The target was a LuxR family transcriptional regulator from unclassified Gemmatimonadota.

Target sequence: MDRKAAIRQYKETPRTMGVAVLRNARNGKAFVFAGRDISSLINRNQAQLRLKGHSNRVLQEEWNTMGQECFTFEVVDTLTPPADAPAYDPTEDLKALEALWMEKLAPYEPAGYHRPPRIRG

Starting nanobody, numbered sequentially along its chain: QVQLQESGGGLVQAGGSLRLSCAASGSTISDKRVGWYRQAPGKQREFVAISNRYGSAYAGSVKGRFTISRDNAKNTVYLQMNSLEPEDTAVYYCNVALGYDQYWGQGTQVTVSA

Predicted complex (target, then binder):
């Protein structure tokens, strides 16, 4: 396979949409995230943590102090549109799927890395 | 291999109700993510409802009017649709996720007349 064919095949490979979870094995805290290319999002989160630029301050602090060996990433759910569908916008679907995993894991401070939802009234 | 069969579609007047069914065969769906999607002519397939063992979520346009449920003994997923509007007219598709594999039915037509 020549370089041009290999590059074209890579670019034409479908991206996996889904939900992933970062877990701190030492304390059980979790960070849930979802996106249209979940593998790229995992890589981005790892890179941000290694470069001390992750937007979640508590997660970044624990990554720095406890060491990256305490953390694992796992894809926990995926979305695959039907092959014969026309253009598909997964925005609401991904939000709904992420919300179900947030409900399952309840990964809110202090037991997880997410801020609790605001309670009104 | 998993197969999904939707039923319960039809013609209904605005304000009416329908209950869609999706019977699964080839695997149990009792602890799996299930969902309903719809596609009107010339539009993108859009999310309607999903459910897993922990909860259910709905598109904003149907929240309060539609309810997803399941009967594990019958290996069947339901969508109860109340207060139907002409904008709900579409082909409705059932979806089941088994790990990384996802299965779709052939769809059932719902038509809501003014």

All structures, and all judgments of whether a mutation helped or hurt binding, were computed rather than measured.

The first step combined A57E in CDR2 with Y100A in CDR3. In predicted binding, this was a large setback from the starting design, which remained the template. The binder's Ala57 had rested against target Ala96, and its Tyr100 against target Thr78. The variant could not be placed reliably on the target, and the effects of the two mutations could not be separated.

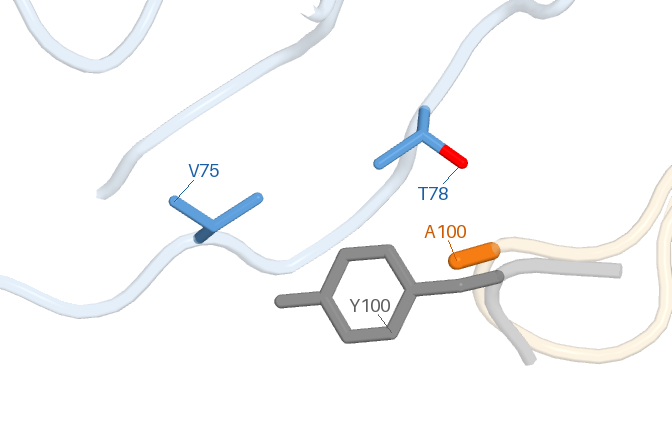
Y100A, overlaid on the template's pose, with the old side chain in gray, the new one in orange, and target Val75 and Thr78 in blue. These views use one predicted model apiece and draw its polar contacts as dashes; the description keeps to bonds found in a majority of the models.

For A57L alone, computed binding was far lower, and no dependable complex emerged. Because alanine already reached Ala96 on the target's helix, there was probably no room for a branched leucine. Crowding could also have affected the glutamate tried earlier.

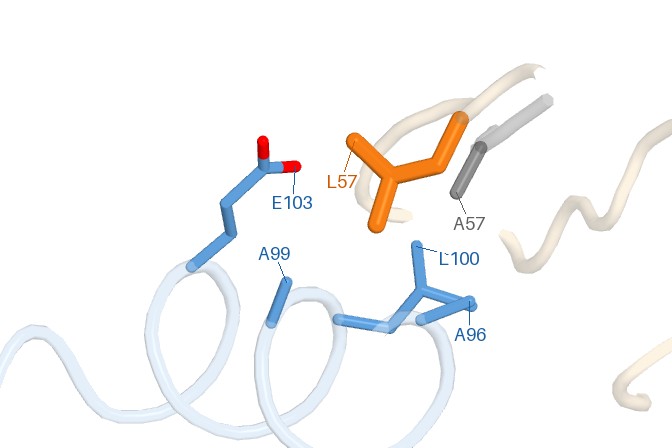
A57L beside target Ala96, Ala99, Leu100 and Glu103.

The R33E variant, altered in CDR1, was predicted to bind worse. Arg33 had formed a salt bridge with target Asp77, hydrogen-bonded to the backbone of Thr78 and lain against Leu97. Glutamate's contacts were uncertain, but reversing the charge presumably turned attraction to Asp77 into repulsion.

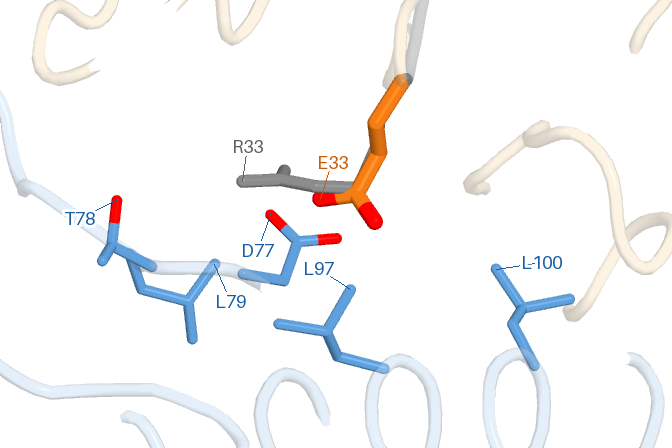
R33E, overlaid on the template's pose, near target Asp77, Thr78 and Leu97.

In modelled binding, G55A in CDR2 was an improvement, and this variant became the template. Gly55 had only grazed target Leu100 and Glu103, whereas alanine's methyl group settled against Glu103, apparently filling a small gap. The backbone of binder Gly60 also gained a hydrogen bond to target Glu92.

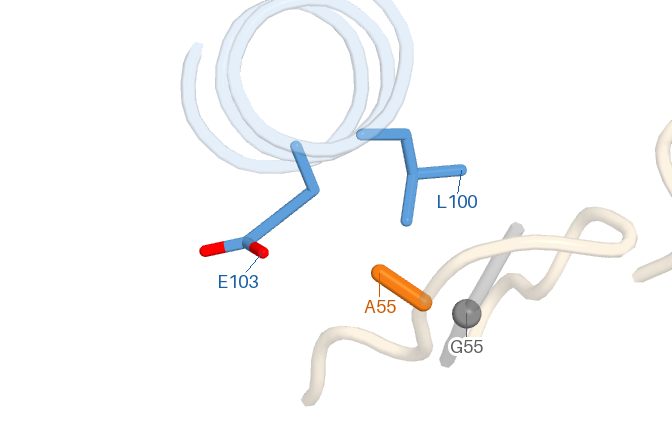
G55A beside target Leu100 and Glu103.

For G99L in CDR3, predicted binding was higher, and the mutation joined the template. Gly99 had offered only a backbone hydrogen bond to target Thr78. Leucine kept that bond and laid its side chain along Val75, Val76 and Asp77 of the same strand. The gain probably came from burying more nonpolar surface while preserving the backbone interaction.

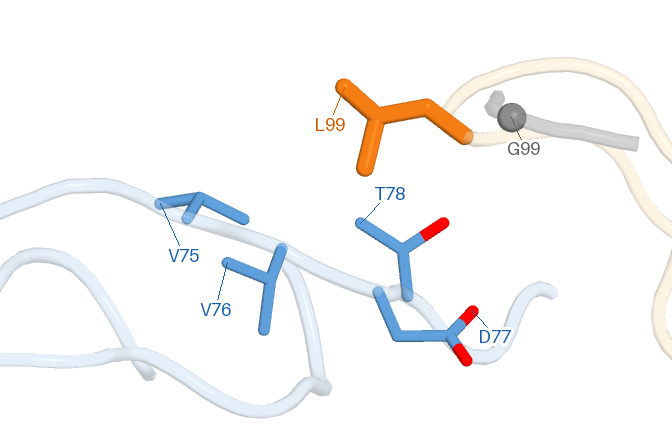
G99L with target Val75, Val76, Asp77 and Thr78.

The variant carrying N52Y and A59N, both in CDR2, was expected to bind much worse. Binder Asn52 had leaned on target Leu100, while binder Ala59 had scarcely reached target Glu92. A bulky tyrosine may have crowded the helix, but with two mutations and no reliable pose, the cause stayed open.

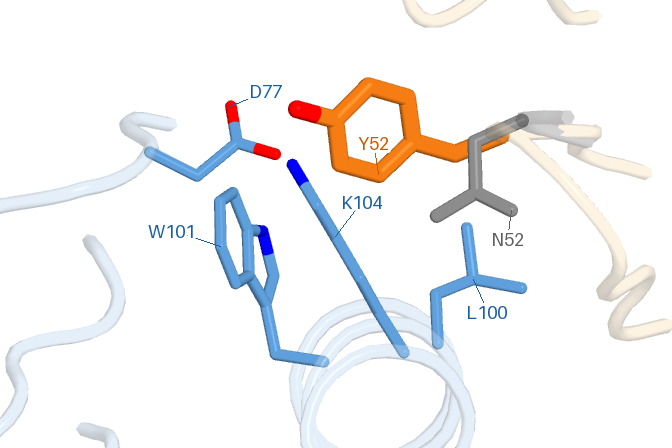
N52Y, overlaid on the template's pose, near target Asp77, Leu100, Trp101 and Lys104.

In computed binding, R33Y fell far behind the template, and its position on the target was unresolved. Tyrosine can pack and donate a hydrogen bond, but it cannot replace arginine's salt bridge with target Asp77. Together with R33E, this suggested that the positive charge mattered.

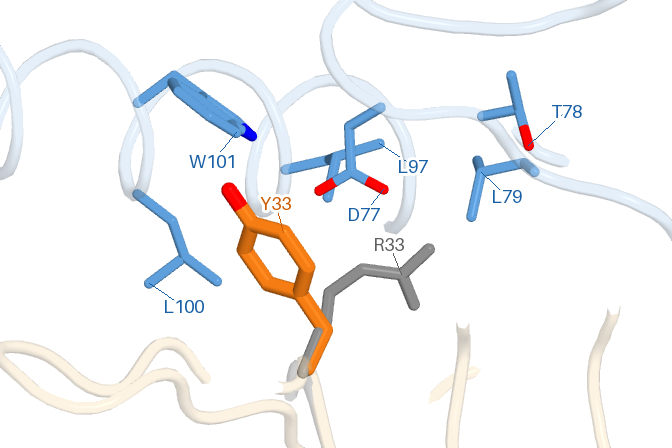
R33Y, overlaid on the template's pose, near target Asp77, Thr78 and Leu97.

For Y54W with A57G, modelled binding was higher, and both mutations entered the template. In CDR2, Tyr54 had rested on target Lys104. Tryptophan retained that contact, extended across Leu100 and Trp101, and hydrogen-bonded to the Leu100 backbone. Binder Gly57 merely brushed target Ala96 and Leu100, giving up alanine's closer fit against Ala96, and binder Asn52 and Ala55 eased away from the helix. The broader indole ring was a plausible source of the gain, although this step did not isolate it.

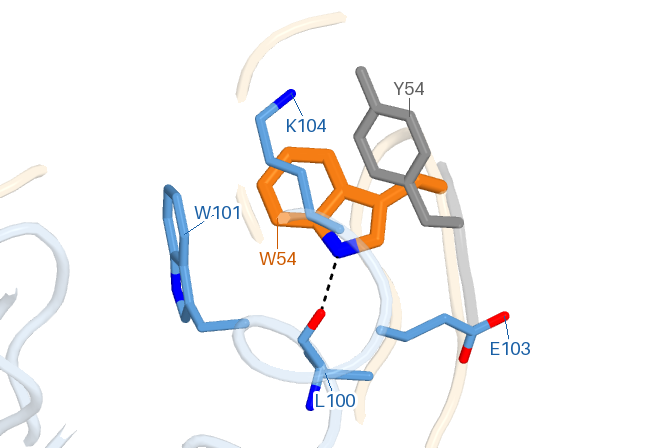
Y54W with target Leu100, Trp101, Glu103 and Lys104.

The A55L variant was predicted to bind far worse. Leucine pressed against target Leu100 and Glu103, which alanine now touched only lightly, but binder Trp54 lost both its packing and its hydrogen bond with Leu100. The larger side chain seemed to win contacts at the expense of a more valuable neighbor.

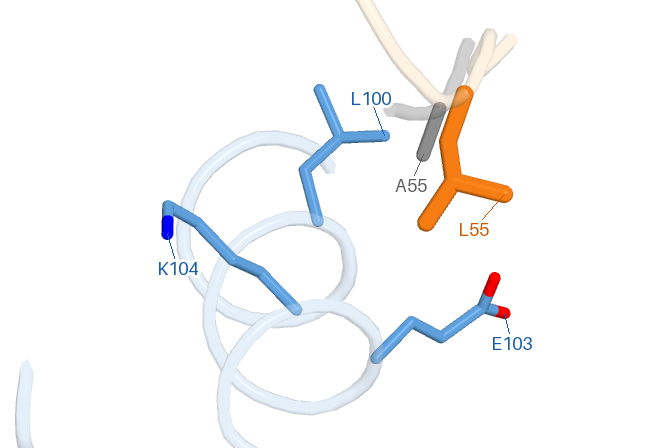
A55L beside target Leu100, Glu103 and Lys104.

In expected binding, N52V was a large loss relative to the template. Asparagine had skimmed target Leu100, whereas valine met Ala96. The whole binder shifted, and its framework residue Gln44 lost contact with target Ala87. A branched, nonpolar residue here may have favored a poorer overall fit.

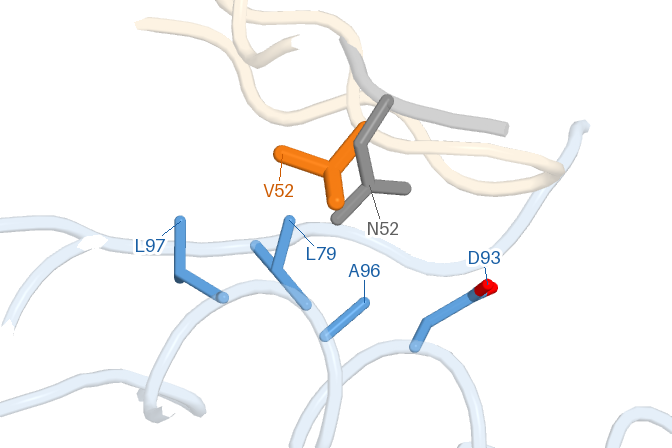
N52V, with the template overlaid on the new pose, near target Leu79, Asp93, Ala96 and Leu97.

For R33W with the reversion W54Y, computed binding was far lower, and no trustworthy pose was found. The pair removed both the arginine that bridged to target Asp77 and the indole that covered target Leu100 and Trp101. Either loss could have contributed.

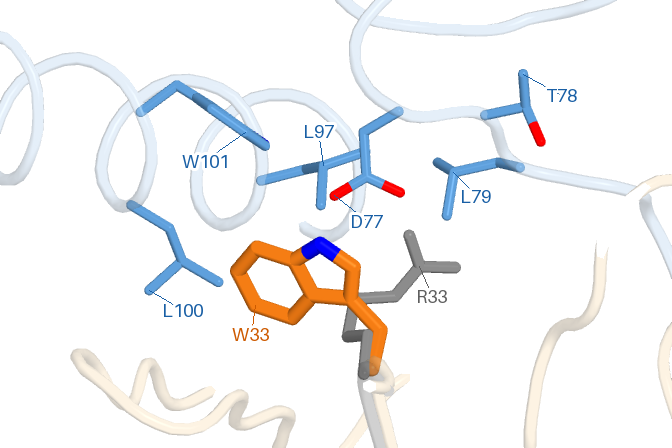
R33W, overlaid on the template's pose, near target Asp77, Thr78 and Leu97.

The variant combining R33Y and N52D was modelled as binding much worse, with no settled placement. It gave up the salt bridge to target Asp77 and introduced an acid where asparagine had lightly touched target Leu100. Since R33Y had been damaging alone, the result revealed little about aspartate except that it offered no rescue.

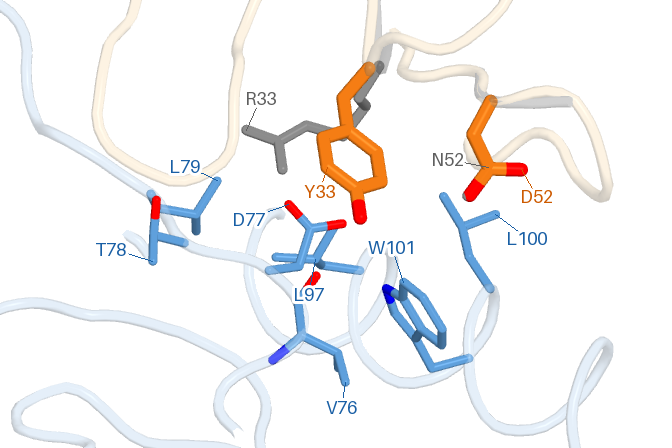
R33Y and N52D, overlaid on the template's pose, near target Asp77, Leu97, Leu100 and Trp101.

In predicted binding, R33Y with L98F was a large retreat from the template. Leu98 in CDR3 had made only glancing contact with target Thr78, and the new contacts could not be established. The phenylalanine ring apparently did not compensate for losing Arg33.

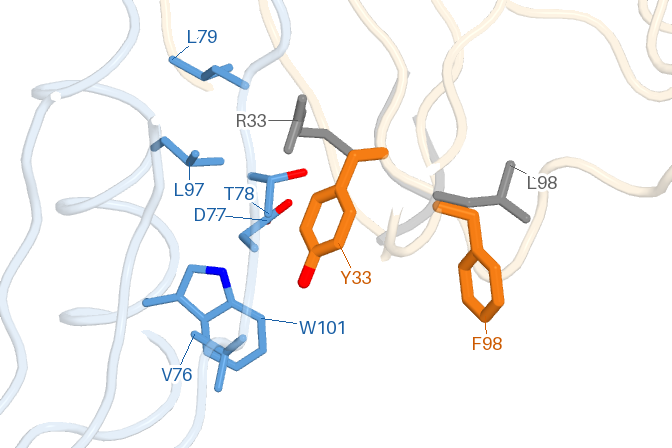
R33Y and L98F, overlaid on the template's pose, near target Val76, Asp77, Thr78 and Leu79.

For I50V in CDR2 with Q102H in CDR3, expected binding was higher, and both mutations were carried forward. Ile50 had contacted target Ala96, Leu97 and Leu100, of which the shorter valine kept only Leu100. Binder Gln102 had hydrogen-bonded to the backbone of target Thr78; histidine bonded to both Thr78 and Thr80 while still lying against Leu79 and Thr80. Elsewhere, binder Arg33, Asn52 and Ala55 closed up against target Asp77, Leu100 and Glu103, respectively. The pair seemed to seat the binder more snugly, though neither mutation could be credited alone.

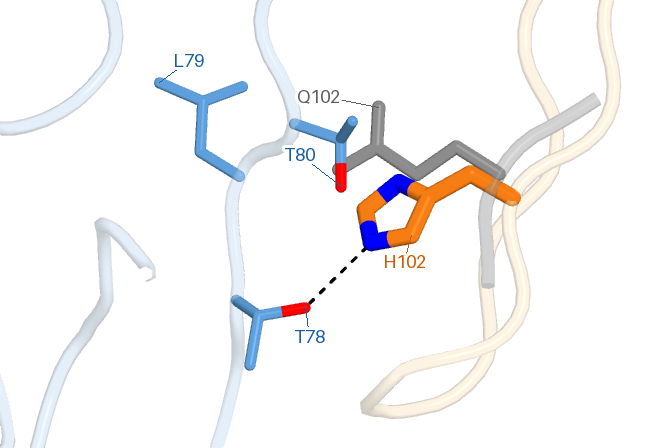
Q102H with target Thr78, Leu79 and Thr80.

The W54G variant was computed to bind far worse. Glycine made no lasting contact where tryptophan had spanned target Leu100, Trp101 and Lys104, and binder Asn52 also slipped off Leu100. A new contact between binder Gln44 and target Tyr88 did not make up the difference. This single mutation supported a central role for the large ring.

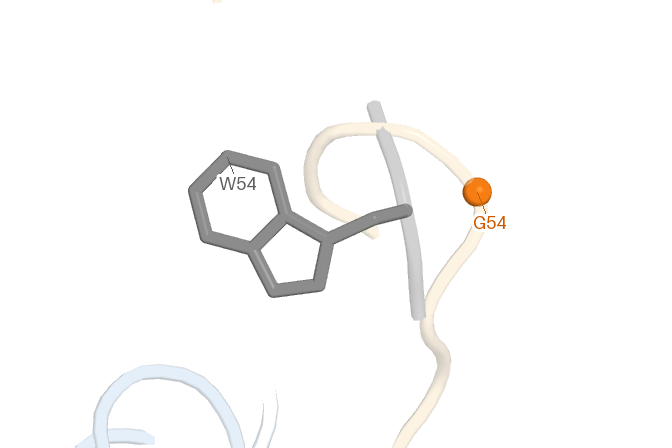
W54G, with the template overlaid on the new pose and no target residue close enough to be drawn.

In modelled binding, A55Q was a large setback from the template. Alanine had fitted against target Glu103, whereas the glutamine variant had no reliable pose. Since polar glutamine and nonpolar leucine both fared badly, size was the likelier limit at this position.

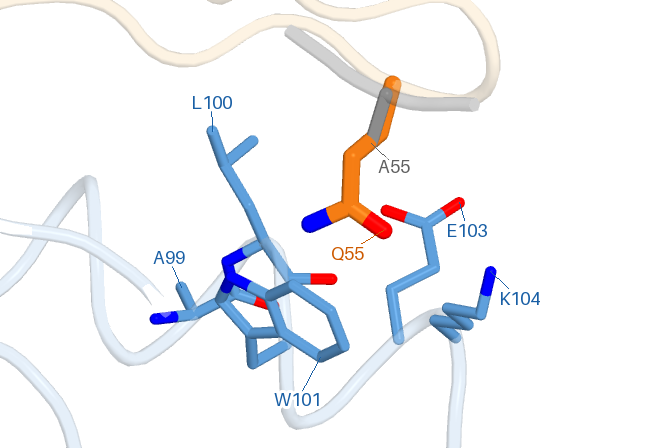
A55Q, overlaid on the template's pose, near target Leu100, Glu103 and Lys104.

The best design carried I50V, Y54W, G55A, A57G, G99L and Q102H. It was predicted to bind far better than the starting nanobody, and its interface was modelled with confidence.

Final sequence: QVQLQESGGGLVQAGGSLRLSCAASGSTISDKRVGWYRQAPGKQREFVAVSNRWASGYAGSVKGRFTISRDNAKNTVYLQMNSLEPEDTAVYYCNVALLYDHYWGQGTQVTVSA

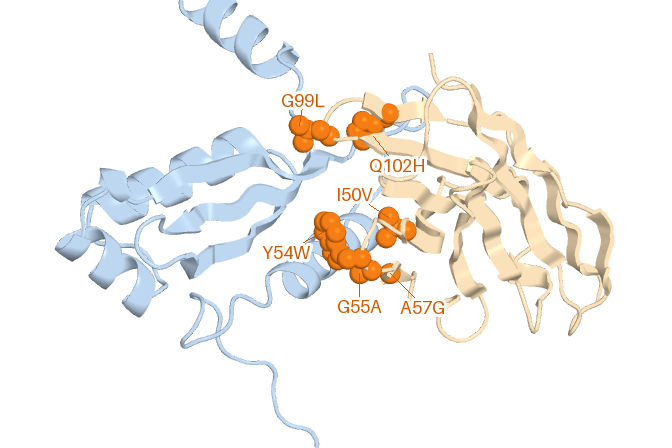
The whole final complex, with the target in pale blue, the binder in pale orange and the side chains that differ from the start as orange spheres.

The predictions favored a binder that engaged both the target's strand around Asp77 and its helix around Leu100. Along the strand, they favored arginine at binder position 33 to pair with target Asp77, and leucine at 99 to cover target Val75 through Asp77 while bonding through its backbone to Thr78. Histidine at binder position 102, introduced together with valine at 50, supplied hydrogen bonds to target Thr78 and Thr80.

Along the helix, they favored a broad aromatic residue, tryptophan, at binder position 54, with small neighbors: alanine at 55 and glycine or alanine at 57. The binder's framework residues Tyr37 and Phe47 contacted the helix around target Asp93, and its Gln44 and Arg45 reached a target loop, although these positions were never varied. The predictions argued against replacing binder Arg33, stripping the ring from position 54, putting long side chains at 55 or 57, or exchanging Asn52 for valine. Added contact was favored when the main interactions around it survived.